User: The target is the valyl-tRNA synthetase modifier: MKKLFAVLILAAISTQSFAMRNSMCEAKQDQREYDNCYNLAINGGMTRMKGNYSRIMSSSNVPQNEKDVIPKFHKKWLKEVEKQCGNDSVCFYDNLSDRNMEIERYMVKYNLTPM
The starting minibinder is: MRKITLKEFVLLILDTIEEVLKEKPDLKDEQELQDEVGKKLLEKMKEQFPDAPPEIIRNFYYNYFDYLSGIGIVALENGKTPEEFEKAKREVKG

In silico complex, binder last:
């Protein structure tokens, strides 16, 4: 009971602590500029993610069985982010940034250069 | 060890995007824009900071790159530099 409760609290704290805000967007003081900044950052971050996936899928360094499950994991991730964030662009960007970092660590494992 | 101001760094990224768009006027692919800008930016940063590992350089510019390359992607999609890109560059230069 105590260990299980402590694990749940740590997971919740870690989730909040790992949110990755965009430093240029957080400097905007006007709400419209703030929102537009995050929309542009999402555009850049999604393009970065597509490029990372393209490099993984085209590499002979990555085992085929791992390539085969990536589209399923991506669809699952996207559904979970949409459920968590709804229309909140800051929430979406935070998840997108975290996911790109995970993908880029995976790429380094297989000696691929991240974007 | 040389230090770079935030203003100088943002200008470096914007200048690098502009260089790529000028050097490759037929470029249409969003990912190719990011790849060329990232490669060229890493080269410029290594010239100025030869002791910095590439991973440190990448971590540093990712805080800015998603947003600034997003501006470049809009410019690419529209076939011209959007007003937002030109305004951002002017505001940084002062």
């Amino acid at each position: 009971m105590k260990k299980l409760f402590a694990v749940l609290i740590l997971a919740a704290i870690s989730t909040q602590s790992f949110a990755m805000r965009n430093s240029m967007c957080e400097a905007k003081q006007d709400q419209r500029e703030y929102d537009n900044c995050y929309n542009l950052a999402i555009n850049g971050g999604m393009t970065r993610m597509k490029g990372n996936y393209s490099r993984i899928m085209s590499s002979s360094n990555v085992p085929q069985n791992e390539k085969d499950v990536i589209p399923k994991f991506h669809k699952k991730w996207l559904k979970e982010v949409e459920k968590q964030c709804g229309n909140d662009s800051v929430c979406f960007y935070d998840n997108l940034s975290d996911r790109n970092m995970e993908i880029e660590r995976y790429m380094v494992k297989y000696n691929l250069t991240p974007m | 060890m040389r230090k770079i101001t935030l203003k100088e760094f943002v200008l470096l990224i914007l200048d690098t995007i502009e260089e790529v768009l000028k050097e490759k006027p037929d470029l249409k692919d969003e990912q190719e824009l990011q790849d060329e800008v990232g490669k060229k930016l890493l080269e410029k940063m290594k010239e100025q900071f030869p002791d910095a590992p590439p991973e440190i350089i990448r971590n540093f510019y990712y805080n800015y790159f998603d947003y600034l390359s997003g501006i470049g992607i809009v410019a690419l999609e529209n076939g011209k530099t959007p007003e937002e890109f030109e305004k951002a560059k002017r505001e940084v230069k002062g």
How does it sit?

Model: Mainly through its second and third helices. On helix 2, Gln34 hydrogen-bonds to the target backbone and Asp35 pairs with target Arg55. On helix 3, Asp66 pairs with target Arg48, while Tyr67 covers target Met24, Cys37, Leu40 and Ala41. All structures and binding outcomes here are computed, not measured.

User: Is the binder's Gln31→Val variant predicted to strengthen or weaken binding?

Model: Predicted to strengthen it greatly, making this the running best. On helix 2, glutamine touches target Gly51; valine also reaches target Lys50, which gains a salt bridge to binder Glu30. A compact nonpolar side chain may fit better against this helical surface.

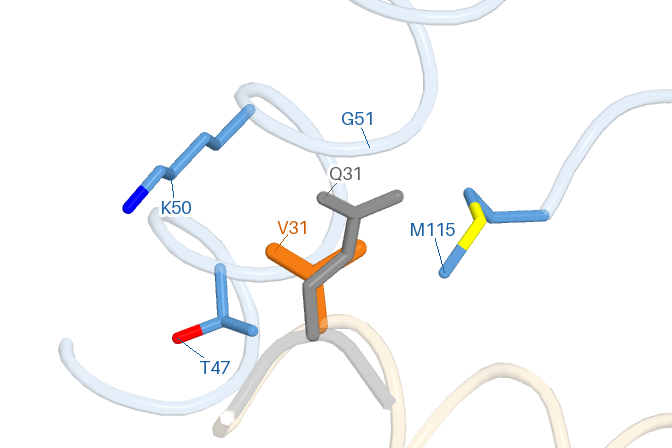
Gln31→Val, old side chain gray and new orange, with target Thr47, Lys50, Gly51 and Met115 in blue. In every panel, a dashed line is a polar contact in that particular model; the text counts only contacts that most of the models share.

User: Determine whether binding rises after Val10→Ala with Ile56→Tyr.

Model: No, predicted binding falls. Shortening Val10 on helix 1 removes its contact with target Met24, while position 56 on helix 3 makes no lasting contact either way. Lost hydrophobic packing is plausible, but the mutations aren't separated.

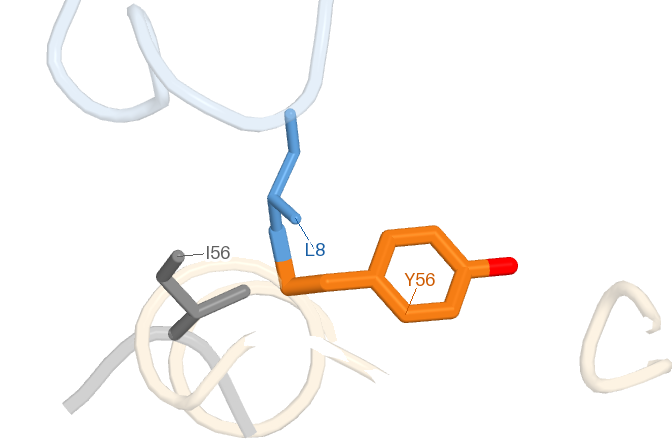
Ile56→Tyr, shown with target Leu8.

User: Identify the impact of Asp35→Leu with Ile71→Met.

Model: Predicted binding strength decreases. Position 35 trades its salt bridge with target Arg55 for packing against target Met115, perhaps a poor exchange. Either side chain at 71, on helix 3, only grazes target Leu40.

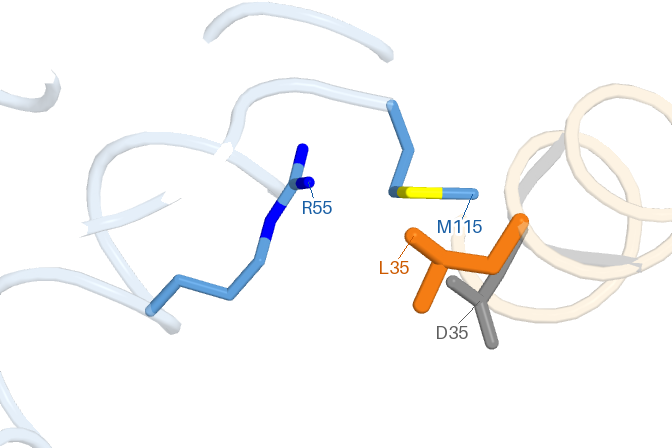
Asp35→Leu, with target Arg55 and Met115.

User: Would you expect Pro50→Arg with Glu91→Pro to help engagement?

Model: No, it is expected to hinder it severely, and the variant cannot be placed reliably. Beforehand, Pro50 sits in a loop without stable target contact, and Glu91 on helix 4 pairs with target Lys28. Proline removes that charge and could disrupt the helix, though either mutation may matter.

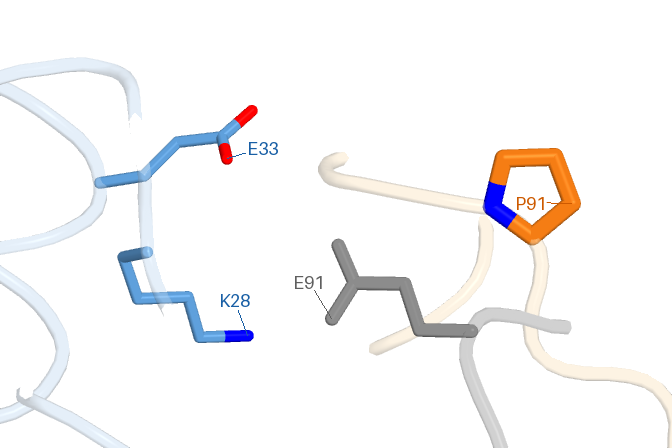
Glu91→Pro, with target Lys28 and Glu33.

User: Is Lys80→Tyr with Gly94→Gln predicted to strengthen or weaken binding?

Model: Predicted to strengthen it, so both join the running best. Neither loop position holds onto the target before or after, and binder Lys87 loses a salt bridge to target Glu33. The contacts don't explain this gain.

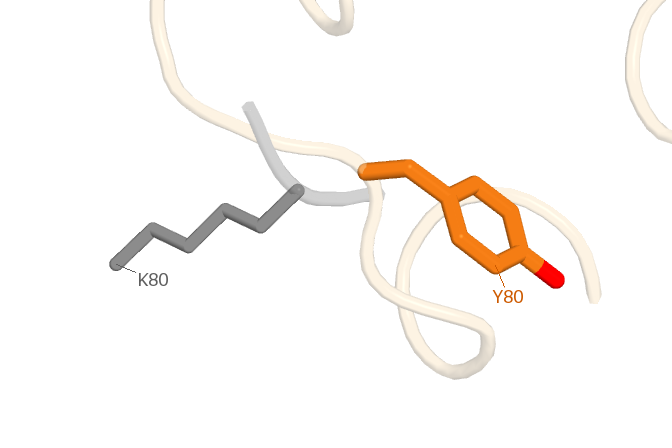
Lys80→Tyr, with no target residue close enough to draw.

User: Does binding rise after Val31→Gln with Ile71→Arg?

Model: No, predicted binding falls sharply, leaving no dependable bound model. The reversion removes a valine now resting on target Thr47 and Lys50, and arginine introduces charge where isoleucine skims target Leu40. The first trial implicates the reversion; arginine's share is unknown.

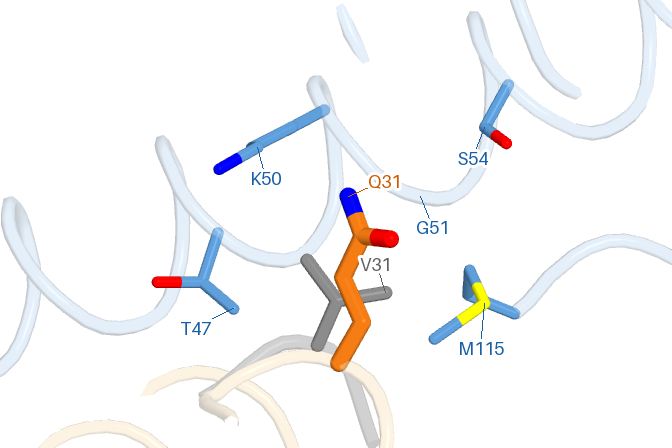
Val31→Gln, with target Thr47, Lys50 and Gly51.

User: What is the impact of Tyr61→Phe with Tyr67→Leu?

Model: Modelled binding strength decreases. Leu67 keeps the hydrophobic contacts but cannot make the hydrogen bond Tyr67 now forms with target Lys28. Also on helix 3, position 61 loses its faint contact with target Met115. Either missing hydroxyl could contribute.

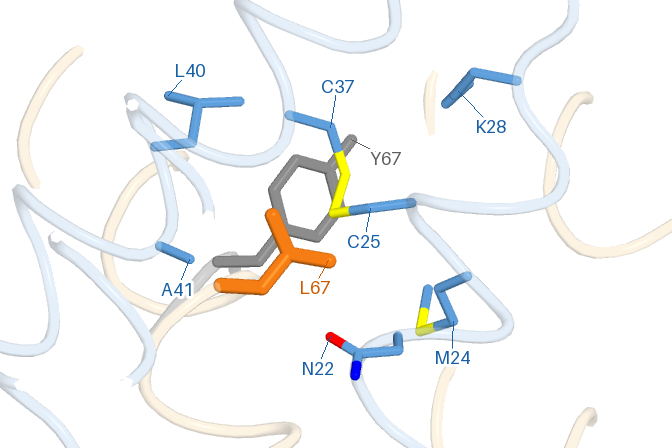
Tyr67→Leu, with target Met24, Lys28, Cys37, Leu40 and Ala41.

User: Would you expect Ile73→Met to help?

Model: No, predicted engagement seems unaffected, so isoleucine stays. This helix 3 position adds target Gly44 to its contacts with Asn43 and Thr47. Binder Glu30 swaps its salt bridge for a hydrogen bond to target Thr47, so the changes may offset each other.

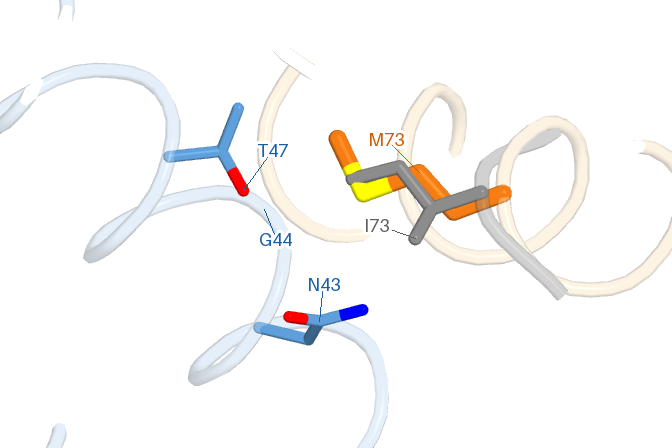
Ile73→Met, with target Asn43, Gly44 and Thr47.

User: Is Glu30→Gln with Gln34→Glu predicted to strengthen or weaken binding?

Model: Predicted to weaken it greatly. On helix 2, neutral Gln30 loses the salt bridge to target Lys50. Glu34 gains target Met115 but loses packing on target Arg48 and the hydrogen bond to target Gly44's backbone. Since the preceding trial tolerates losing that bridge, position 34 is the likelier cause: glutamate lacks glutamine's hydrogen-bond donor.

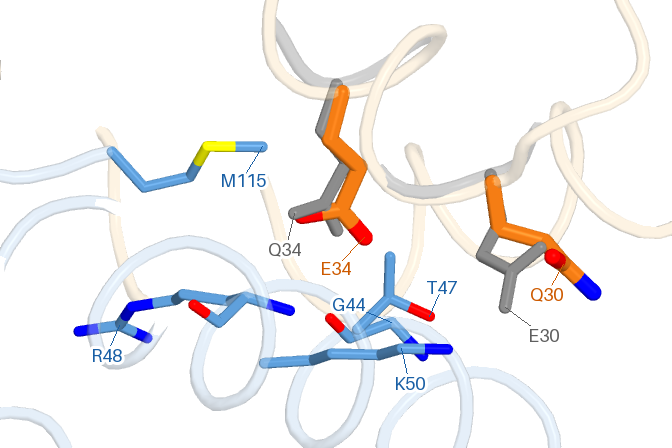
Glu30→Gln and Gln34→Glu, with target Gly44, Thr47, Arg48 and Lys50.

User: Determine whether binding rises after Tyr67→Gln.

Model: No, computed binding falls. Glutamine loses contact with target Leu40 and the hydrogen bond to target Lys28, whose salt bridge with binder Glu91 also goes. Alongside the leucine result, this suggests the site prefers a large hydrophobic ring with a polar tip.

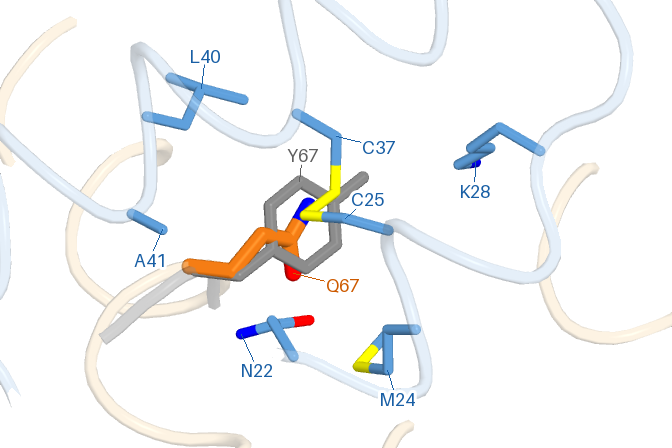
Tyr67→Gln, with target Met24, Lys28 and Leu40.

User: Identify the impact of Arg58→Ser with Asp66→Gln.

Model: Predicted binding strength drops steeply, and the variant's placement is uncertain. In the running best, Arg58 on helix 3 brushes the target's tail, Thr113 to Met115. Asp66 nestles against target Ala41, Gly44 and Gly45, pairs with target Arg48 and hydrogen-bonds to target Tyr93. Neutralizing it looks costly, though its effect isn't isolated.

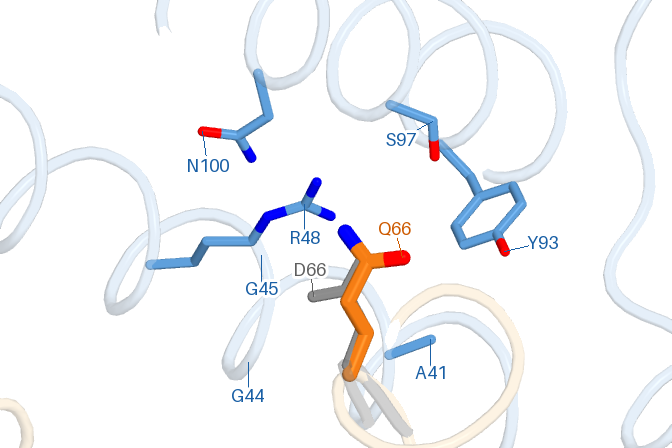
Asp66→Gln, with target Ala41, Gly44, Gly45, Arg48 and Tyr93.

User: Would you expect Tyr62→Met to help engagement?

Model: No, modelled engagement is about the same, and tyrosine stays. On helix 3, methionine keeps contact with target Arg48 but gives up target Glu104 and Met115, including a backbone hydrogen bond. Binder Gln34 picks up target Met115, possibly compensating.

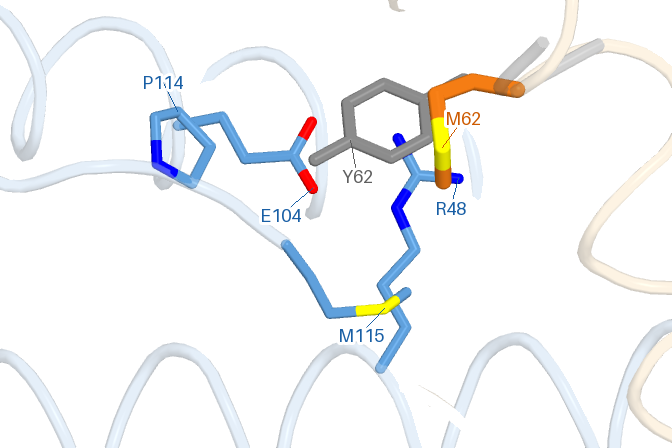
Tyr62→Met, with target Arg48, Glu104 and Met115.

User: Is Arg58→Tyr with Ile73→Tyr predicted to strengthen or weaken binding?

Model: Predicted to weaken it greatly. Tyr58 settles against target Met115 and Tyr73 adds target Gly44, but binder Asp66 loses target Gly45 and binder Glu30 loses its salt bridge. The rings may disturb the fit, or Arg58's charge may matter.

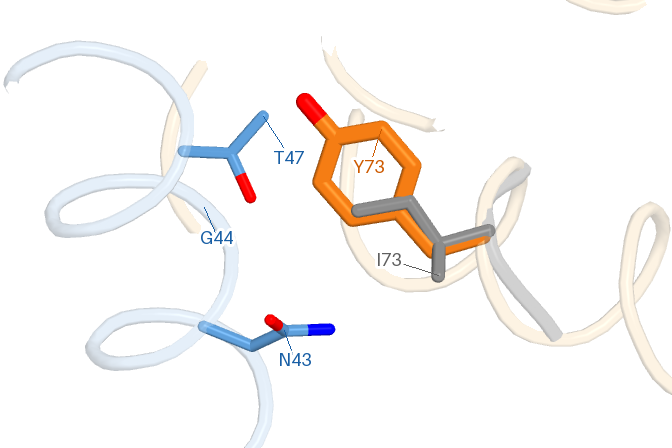
Ile73→Tyr, with target Asn43, Gly44 and Thr47.

User: Does binding rise after Arg58→Glu with Tyr64→Lys?

Model: No, predicted binding falls sharply. Glu58 loses the light contact with the target's tail. Lys64, on helix 3, keeps tyrosine's contact with target Met24 and adds a hydrogen bond to target Ser23. Reversing the charge near the tail, or placing charge beside methionine, could be responsible.

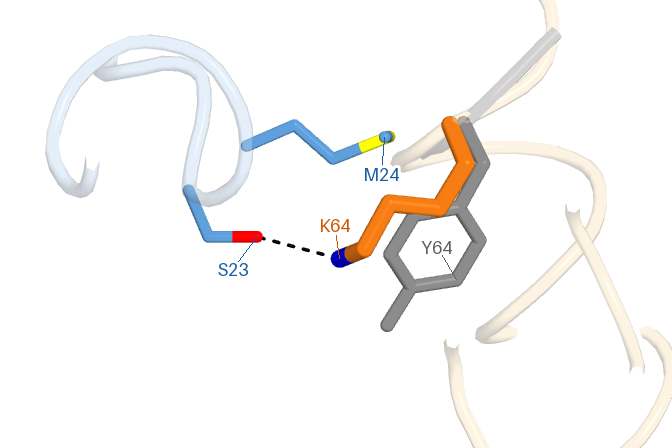
Tyr64→Lys, with target Ser23 and Met24.

User: What is the impact of Tyr64→Phe?

Model: Predicted binding strength is essentially unaffected, so the running best stands. Both rings lie against target Met24, suggesting the hydroxyl adds little.

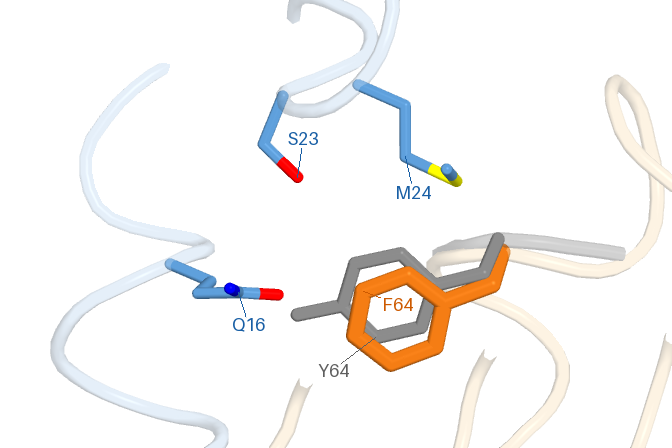
Tyr64→Phe, with target Gln16, Ser23 and Met24.

User: Would you expect Gly38→Ala with Glu77→Asn to help?

Model: Yes, it is predicted to help, and both mutations are kept. Unlike glycine, Ala38 on helix 2 reaches target Met115, and binder Gln34, Tyr61 and Phe65 also close around it, although Glu30's salt bridge goes. Position 77 on helix 3 has no lasting target contact either way. Alanine may fill a gap and steady its helix, but the gain belongs to the pair.

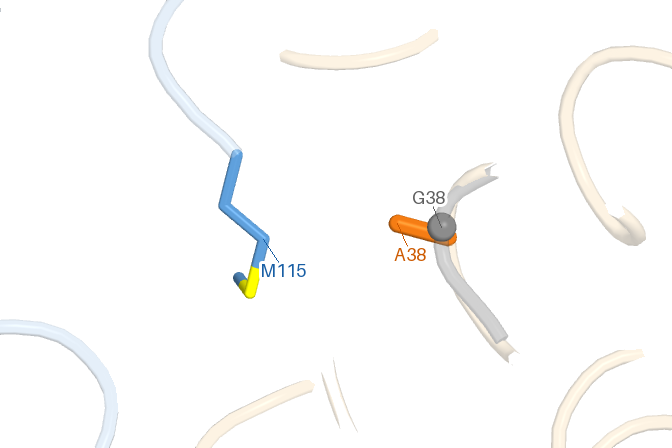
Gly38→Ala, with target Met115.

User: Which design is best overall?

Model: The one carrying Gln31→Val, Gly38→Ala, Glu77→Asn, Lys80→Tyr and Gly94→Gln, with a confidently modelled interface and far better predicted binding than the start: MRKITLKEFVLLILDTIEEVLKEKPDLKDEVELQDEVAKKLLEKMKEQFPDAPPEIIRNFYYNYFDYLSGIGIVALNNGYTPEEFEKAKREVKQ

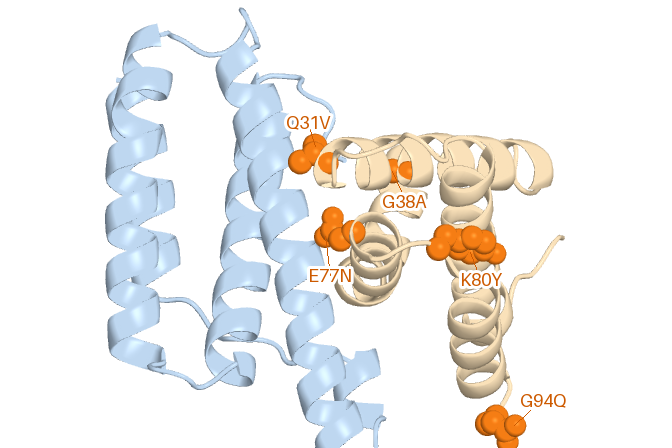
The final complex, target pale blue and binder pale orange, with side chains that differ from the start as orange spheres.

User: What does this target want from a binder?

Model: On binder helix 2, the predictions favor compact, nonpolar valine at 31. Paired mutations also point to an amide at 34 for the target backbone, an acid at 35 for target Arg55, and alanine at 38 for target Met115. On helix 3, they favor Tyr67, spanning the hydrophobic patch and target Lys28, and probably Asp66 opposite target Arg48. Target Met24 appears to prefer hydrophobic cover from binder Val10 and a ring at 64. Methionine is tolerated at binder 62 or 73, without predicted gain.

The predictions discourage glutamine at binder 31 or 67. Less certainly, because these mutations come in pairs, they argue against replacing Arg58, neutralizing Asp35 or Asp66, adding charge at 34, 64 or 71, or putting a bulky ring at 73 or proline in helix 4.